Scientist: The surface our nanobody covers is a stretch of beta strands and adjoining loops on a VOC domain-containing protein from Pseudomonadota.

The target sequence is: MSHQISMTIDVADLTGAMDFYVGALSCDMKKKYSDGWAVVAAGGVNINLVEQPAGSVAAADHKRSYQRHWTPVHLDFGVENVPAAMELVKEHGGTVEGHVTSDGSDFAHCADPFGNGFCLVKT

The starting binder is: QVQLVESGGGLVQAGGSLRLSCAASGSTSNMIARGWYRQAPGKERELVAAIMFDGTTIYADSVKGRFTISRDNAKNTVYLQMNSLKPEDTAVYYCNFDGENGEKGDGAIDEYWGKGTPVTVSS

How do they meet?

Colleague: These structures and effects all come from prediction, with no binding measured. Numbering runs sequentially along each chain, not by an antibody scheme. The binder's CDR1, CDR2 and framework gather around target Tyr33 and Trp37, while CDR3 makes polar contacts with target Lys30, Lys31, Tyr33 and Asn46.

Scientist: The first trial combines D54S, D106F, I109E and E111W. Binder Asp106 has a backbone hydrogen bond to target Lys30, binder Glu111 a salt bridge to target Lys31, and the other two only graze the surface. What happens?

Colleague: A large predicted loss, with no reliable pose. Removing a charge pair and putting a charge in place of isoleucine may both hurt, but their effects can't be separated.

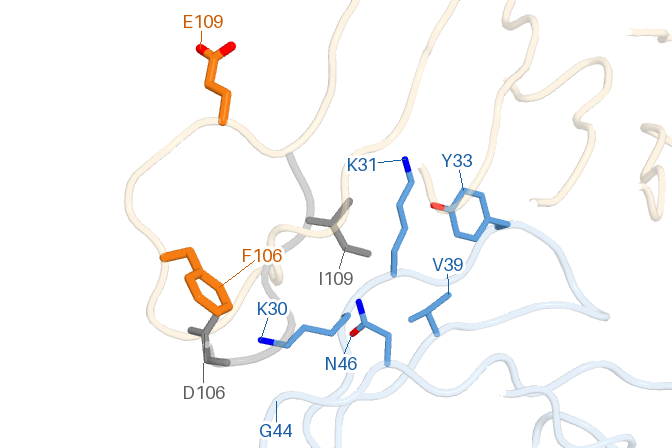
D106F and I109E are laid onto the parent's pose near target Lys30, Lys31 and Val39, with old side chains gray, new ones orange and target residues blue. These views use one predicted model apiece and draw its polar contacts as dashes; a bond that most other predictions lack is treated as absent in the text.

Scientist: What about A33M, F53L, I58H and D98F? Binder Ala33 and Ile58 touch target Trp37, and binder Phe53 lies on target Gln4, Ile5 and Ser6. Binder Asp98 pairs with target Lys31 and hydrogen-bonds to target Tyr33.

Colleague: Predicted affinity is far lower, and the binder's placement becomes uncertain. Methionine may crowd the target's aromatic rings, and phenylalanine cannot supply the aspartate's polar bonds.

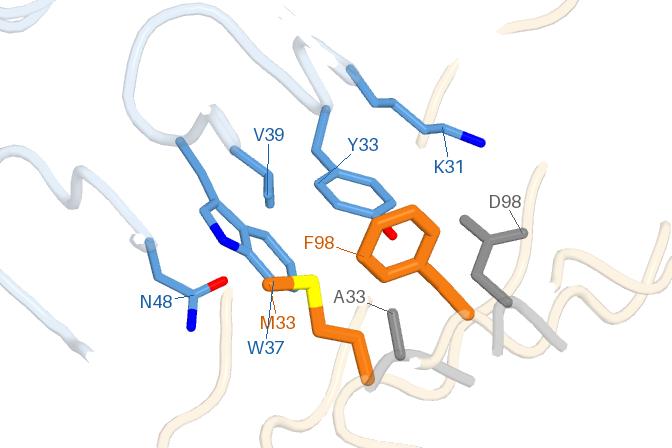
D98F and A33M appear beside target Lys31, Tyr33 and Trp37.

Scientist: Next come M52L, I58A, G99R and E100T. Binder Met52 and Ile58 rest on target Trp37, binder Glu100 hydrogen-bonds to target Asn46, and binder Gly99 has no lasting partner.

Colleague: The modelled interaction gets weaker. Binder Leu52 and Ala58 still reach target Trp37, but the threonine touches target Asn46 without a hydrogen bond, and contacts with target Gln4 disappear. Those losses, or alanine's thinner cover of the tryptophan, could be responsible.

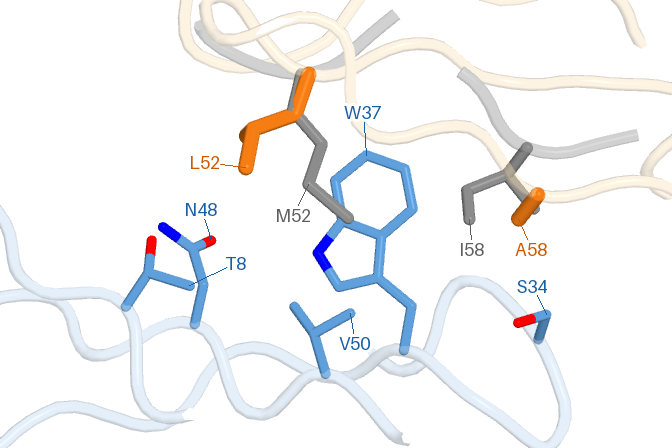
M52L and I58A are shown with target Trp37, Asn48 and Val50.

Scientist: And F53D with D98R, changing the binder's ring beside target Ser6 and its acid beside target Lys31?

Colleague: They are predicted to destabilize the complex greatly, leaving no dependable pose. Arginine may repel the lysine, while aspartate is a poor substitute for a broad hydrophobic face.

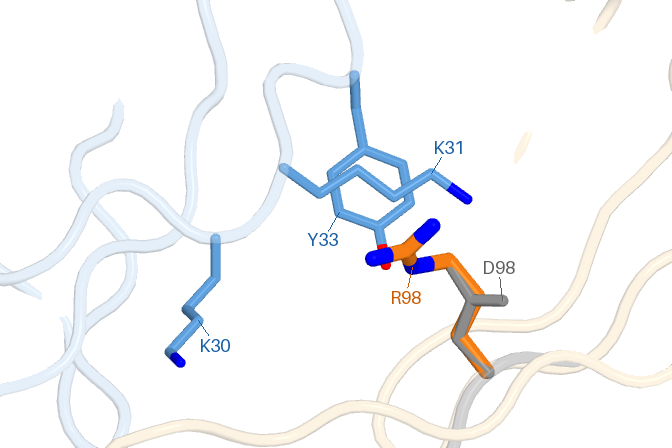
D98R is laid onto the parent's pose beside target Lys30, Lys31 and Tyr33.

Scientist: Take I32L, A33S, F53G and D98S. Binder Ile32 only skims the target, binder Ala33 and Asp98 both touch target Tyr33, and binder Phe53 covers target Gln4 through Ser6.

Colleague: The predicted loss is large, and no convincing arrangement emerges. Glycine removes the ring's packing entirely, and serine brings a hydroxyl against aromatic rings; either might contribute.

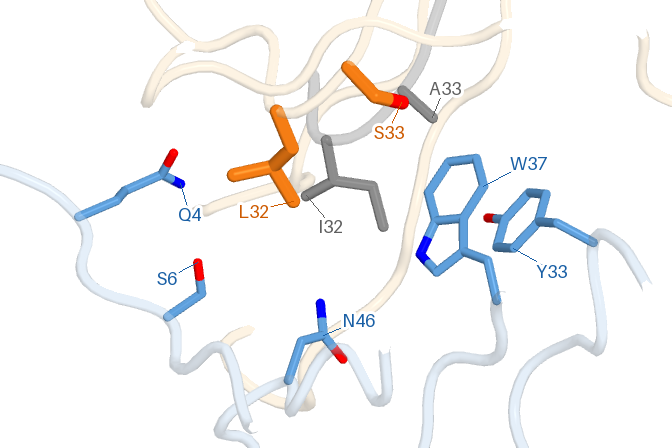
I32L and A33S appear with target Gln4, Tyr33 and Trp37.

Scientist: How about M52F and I109S? Binder Met52 sits against target Trp37 and Val50, while binder Ile109 brushes target Val39 and its neighbours.

Colleague: The modelled interaction gets much weaker, without a settled pose. Perhaps a rigid ring cannot fit where flexible methionine does, or the isoleucine matters more than its light contacts suggest.

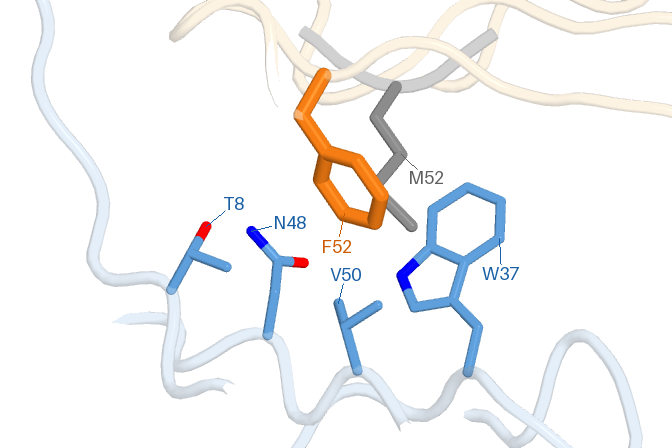
M52F is shown among target Thr8, Trp37, Asn48 and Val50.

Scientist: Then A33L and G105S. Binder Ala33 nestles against target Tyr33 and Trp37, and binder Gly105 just reaches target Gly44.

Colleague: Predicted affinity is much lower, and the binder has no trustworthy position. Leucine may be too bulky there, although losing glycine could also strain CDR3.

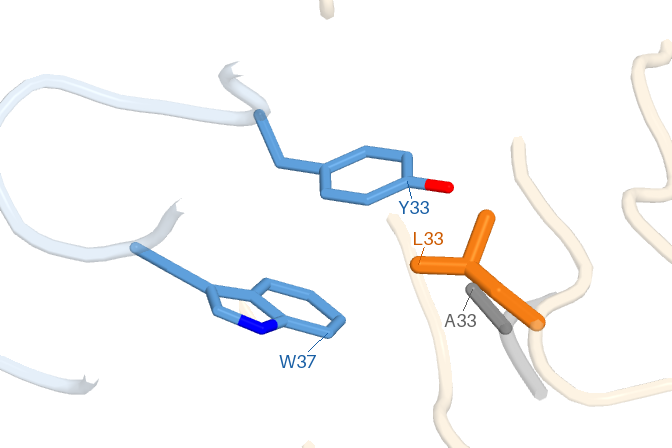
A33L faces target Tyr33 and Trp37.

Scientist: What of N30D and N96K? These binder asparagines make glancing contact with target Gln4 and Lys31, respectively.

Colleague: They bring a large predicted loss, with the pose too uncertain to read. Repulsion between the new lysine and target Lys31 is one plausible cause.

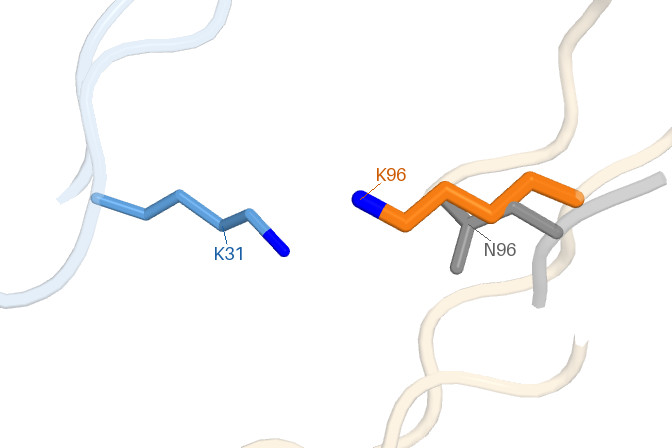
N96K is drawn beside target Lys31.

Scientist: Now S29P and D98S. Binder Ser29 grazes target Gln4, and binder Asp98 bonds to target Lys31 and Tyr33.

Colleague: Predicted affinity is essentially unchanged, so the starting design remains the parent. The proline has no steady partner. Binder Ser98 loses the salt bridge but keeps the hydrogen bond and packing with target Tyr33, which suggests the charge is dispensable in this setting.

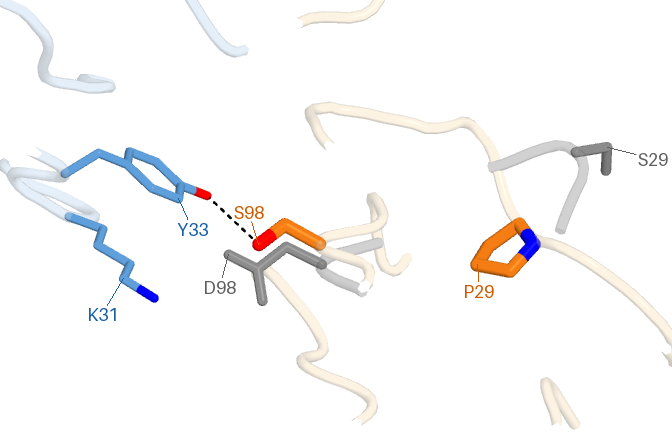
D98S and S29P are shown with target Lys31 and Tyr33.

Scientist: And S29Y with F53Q? Binder Ser29 is at the fringe of target Gln4, while binder Phe53 lies along target Gln4 through Ser6.

Colleague: This pair is predicted to destabilize the complex. The tyrosine finds no lasting contact, the glutamine scarcely reaches target Ser6, and backbone hydrogen bonds to target Gln4 and Lys30 go. Lost ring packing seems the likelier cause.

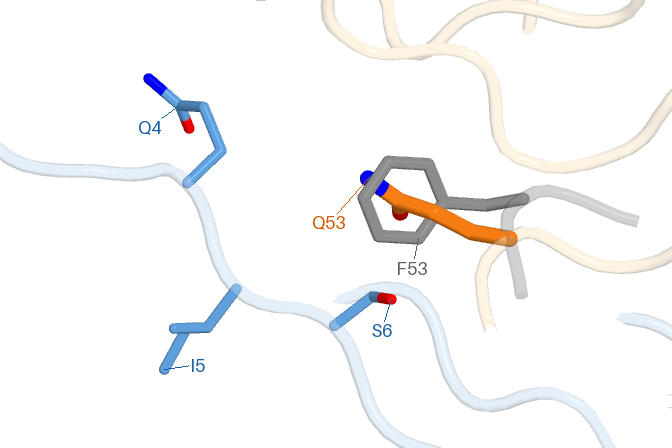
F53Q appears against target Gln4, Ile5 and Ser6.

Scientist: Next are E100T and G102L. Binder Glu100 touches and hydrogen-bonds to target Asn46, while binder Gly102 has no regular contact.

Colleague: That gives a predicted gain and becomes the parent. Binder Thr100 keeps the hydrogen bond, and binder Leu102 settles on target Gln4. CDR2 gains contacts with target Tyr33 and Trp37, though other contacts with target Gln4 and Trp37 lapse. The added packing may help, but neither mutation is isolated, and E100T also appears in an earlier loss.

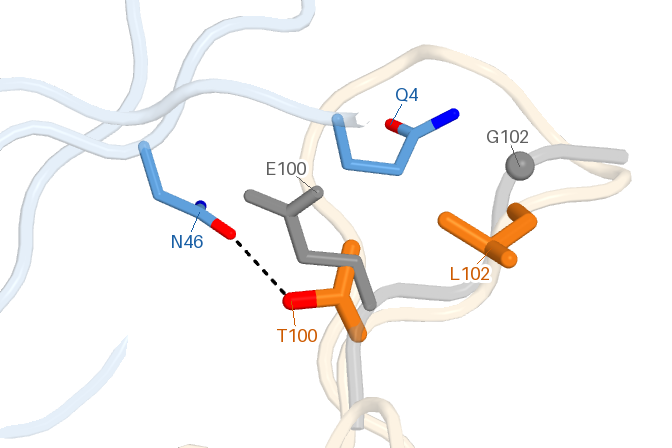
E100T and G102L are shown with target Gln4 and Asn46.

Scientist: On that parent, consider M52L, D54N, G99K and D106G. Binder Met52 and Asp54 touch target Trp37, binder Gly99 has no steady partner, and binder Asp106 now only skims target Lys30 and nearby residues.

Colleague: The modelled interaction gets stronger, and all four carry forward. Binder Leu52 fits against target Trp37 and Asn48, binder Asn54 grazes target Ser6 and Thr8, and binder Lys99 stays free. Backbone hydrogen bonds join binder Gly106 to target Lys30, and binder Asn30 and Met31 to target Gln4. Glycine may help CDR3 seat itself, though the credit belongs to the set.

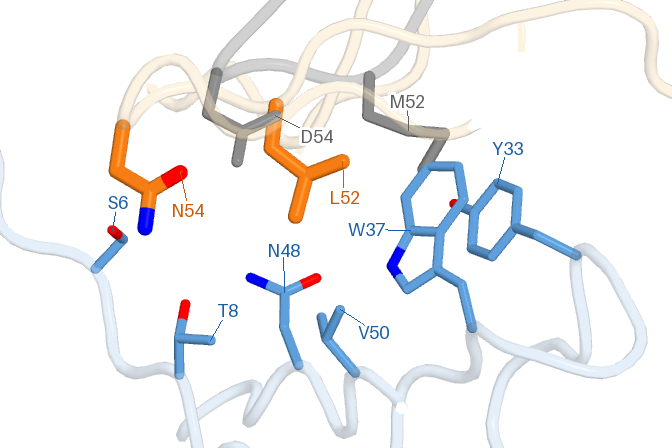
M52L and D54N appear near target Ser6, Thr8, Trp37 and Asn48.

Scientist: What about I58V and G106H? Binder Ile58 leans on target Trp37, and binder Gly106 has that backbone bond to target Lys30.

Colleague: Predicted affinity is lower than the parent's. Both interactions persist, so the contacts don't explain the loss.

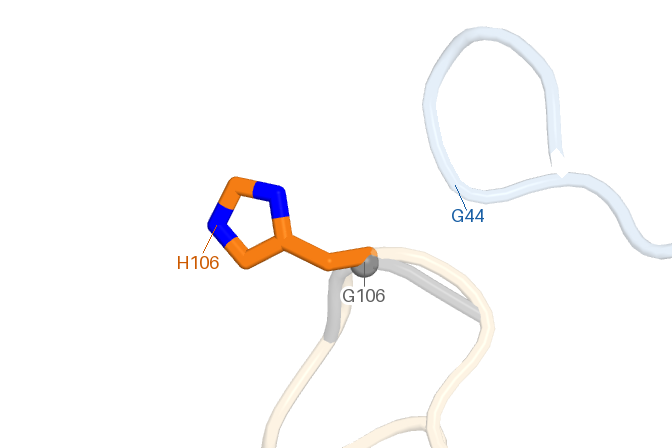
G106H is drawn near target Gly44.

Scientist: Then A33G, L52M, D98H and G107D. Binder Ala33 and Leu52 touch target Trp37, binder Asp98 engages target Lys31 and Tyr33, and binder Gly107 brushes target Ala41 and its surroundings.

Colleague: A large predicted loss follows, with no credible pose. Aspartate may not fit the glycine's space, and histidine may disrupt the polar bonds, but the cause is unresolved.

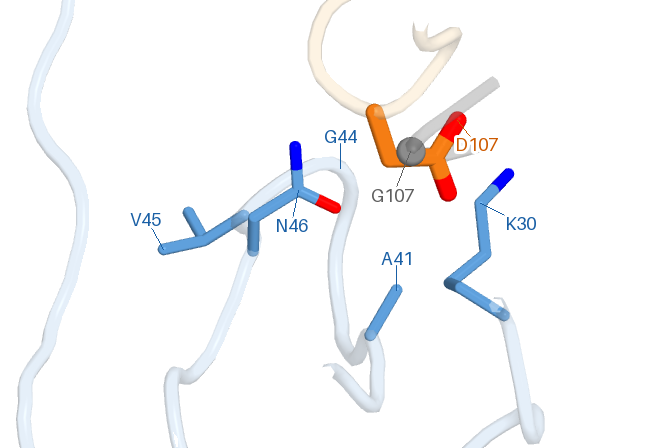
G107D is shown among target Lys30, Ala41, Gly44 and Asn46.

Scientist: How do N54K and D98N fare? Binder Asn54 lightly meets target Ser6 and Thr8, and binder Asp98 still pairs with target Lys31.

Colleague: They are predicted to destabilize the complex severely. Binder Lys54 rests on target Thr8, while binder Asn98 keeps the hydrogen bond to target Tyr33 but loses the packing there and the salt bridge. Since the earlier parent tolerates losing that bridge in the S29P and D98S trial, the lost packing or the new lysine may matter.

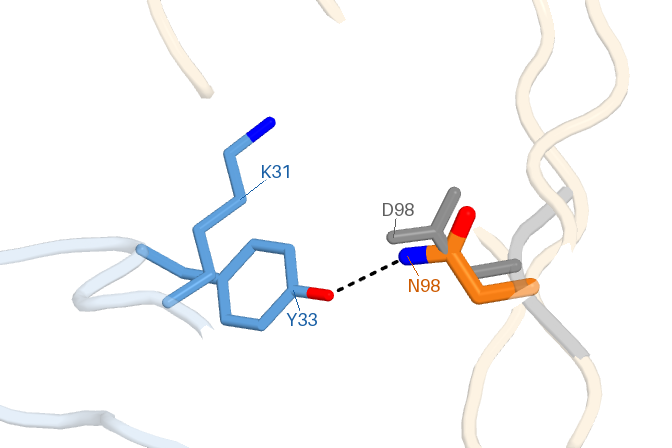
D98N appears beside target Lys31 and Tyr33.

Scientist: And I58A with G106D, where the binder's isoleucine meets target Trp37 and its glycine bonds to target Lys30?

Colleague: The modelled interaction gets far weaker. Binder Asp106 keeps the backbone bond, but binder Ala58 hardly reaches target Trp37. Binder Leu47 also leaves that ring, and CDR1 loses its backbone bonds to target Gln4. Uncovering the tryptophan probably contributes.

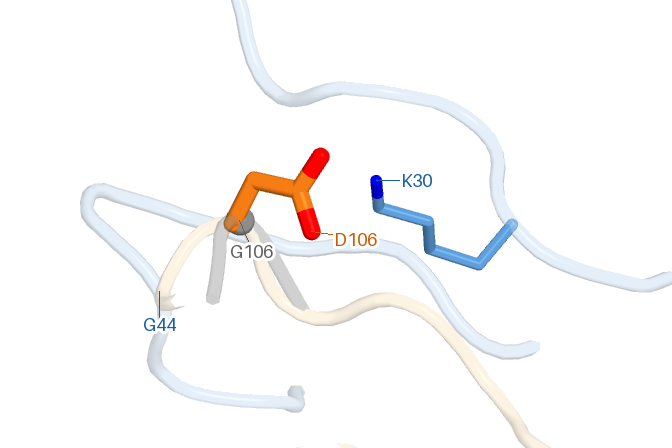
G106D is shown with target Lys30 and Gly44.

Scientist: Which design comes out best overall?

Colleague: The one carrying M52L, D54N, G99K, E100T, G102L and D106G. Its predicted affinity is far higher than the starting design's, with moderate confidence in the modelled interface.

Its sequence is: QVQLVESGGGLVQAGGSLRLSCAASGSTSNMIARGWYRQAPGKERELVAAILFNGTTIYADSVKGRFTISRDNAKNTVYLQMNSLKPEDTAVYYCNFDKTNLEKGGGAIDEYWGKGTPVTVSS

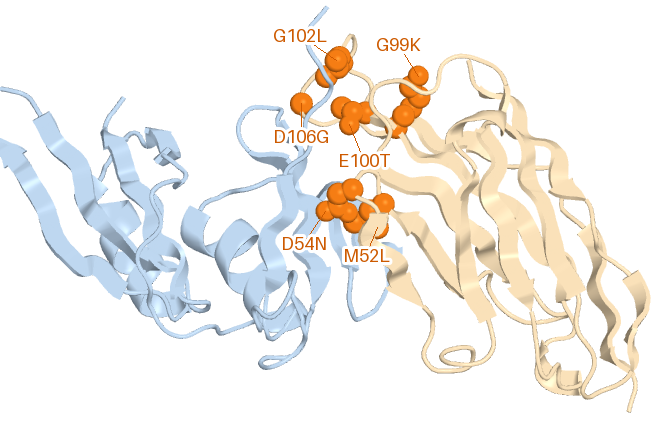
The whole final complex shows the target in pale blue and the binder in pale orange, with side chains that differ from the start as orange spheres.

Scientist: So what does this target want from a binder?

Colleague: The predictions favor hydrophobic cover for target Trp37, supplied by binder Ala33, Leu47, Ala50, Leu52 and Ile58. Size appears to matter on the binder: alanine at 33, leucine or methionine at 52, and a full isoleucine at 58. They also favor binder Phe53 against target Gln4 and Ser6, and binder Ile109 against target Val39.

Around that core, the favored contacts are polar. Binder Asp98 and Glu111 pair with target Lys31, and binder Thr100 hydrogen-bonds to target Asn46. Binder position 98 seems to suit a small hydrogen-bonding partner for target Tyr33. Backbone bonds tie CDR1 to target Gln4 and binder Gly106 to target Lys30.

The predictions argue against crowding or uncovering target Trp37, replacing binder Phe53, or placing positive charge beside target Lys31. Every trial combines mutations, so each single-position preference remains an inference.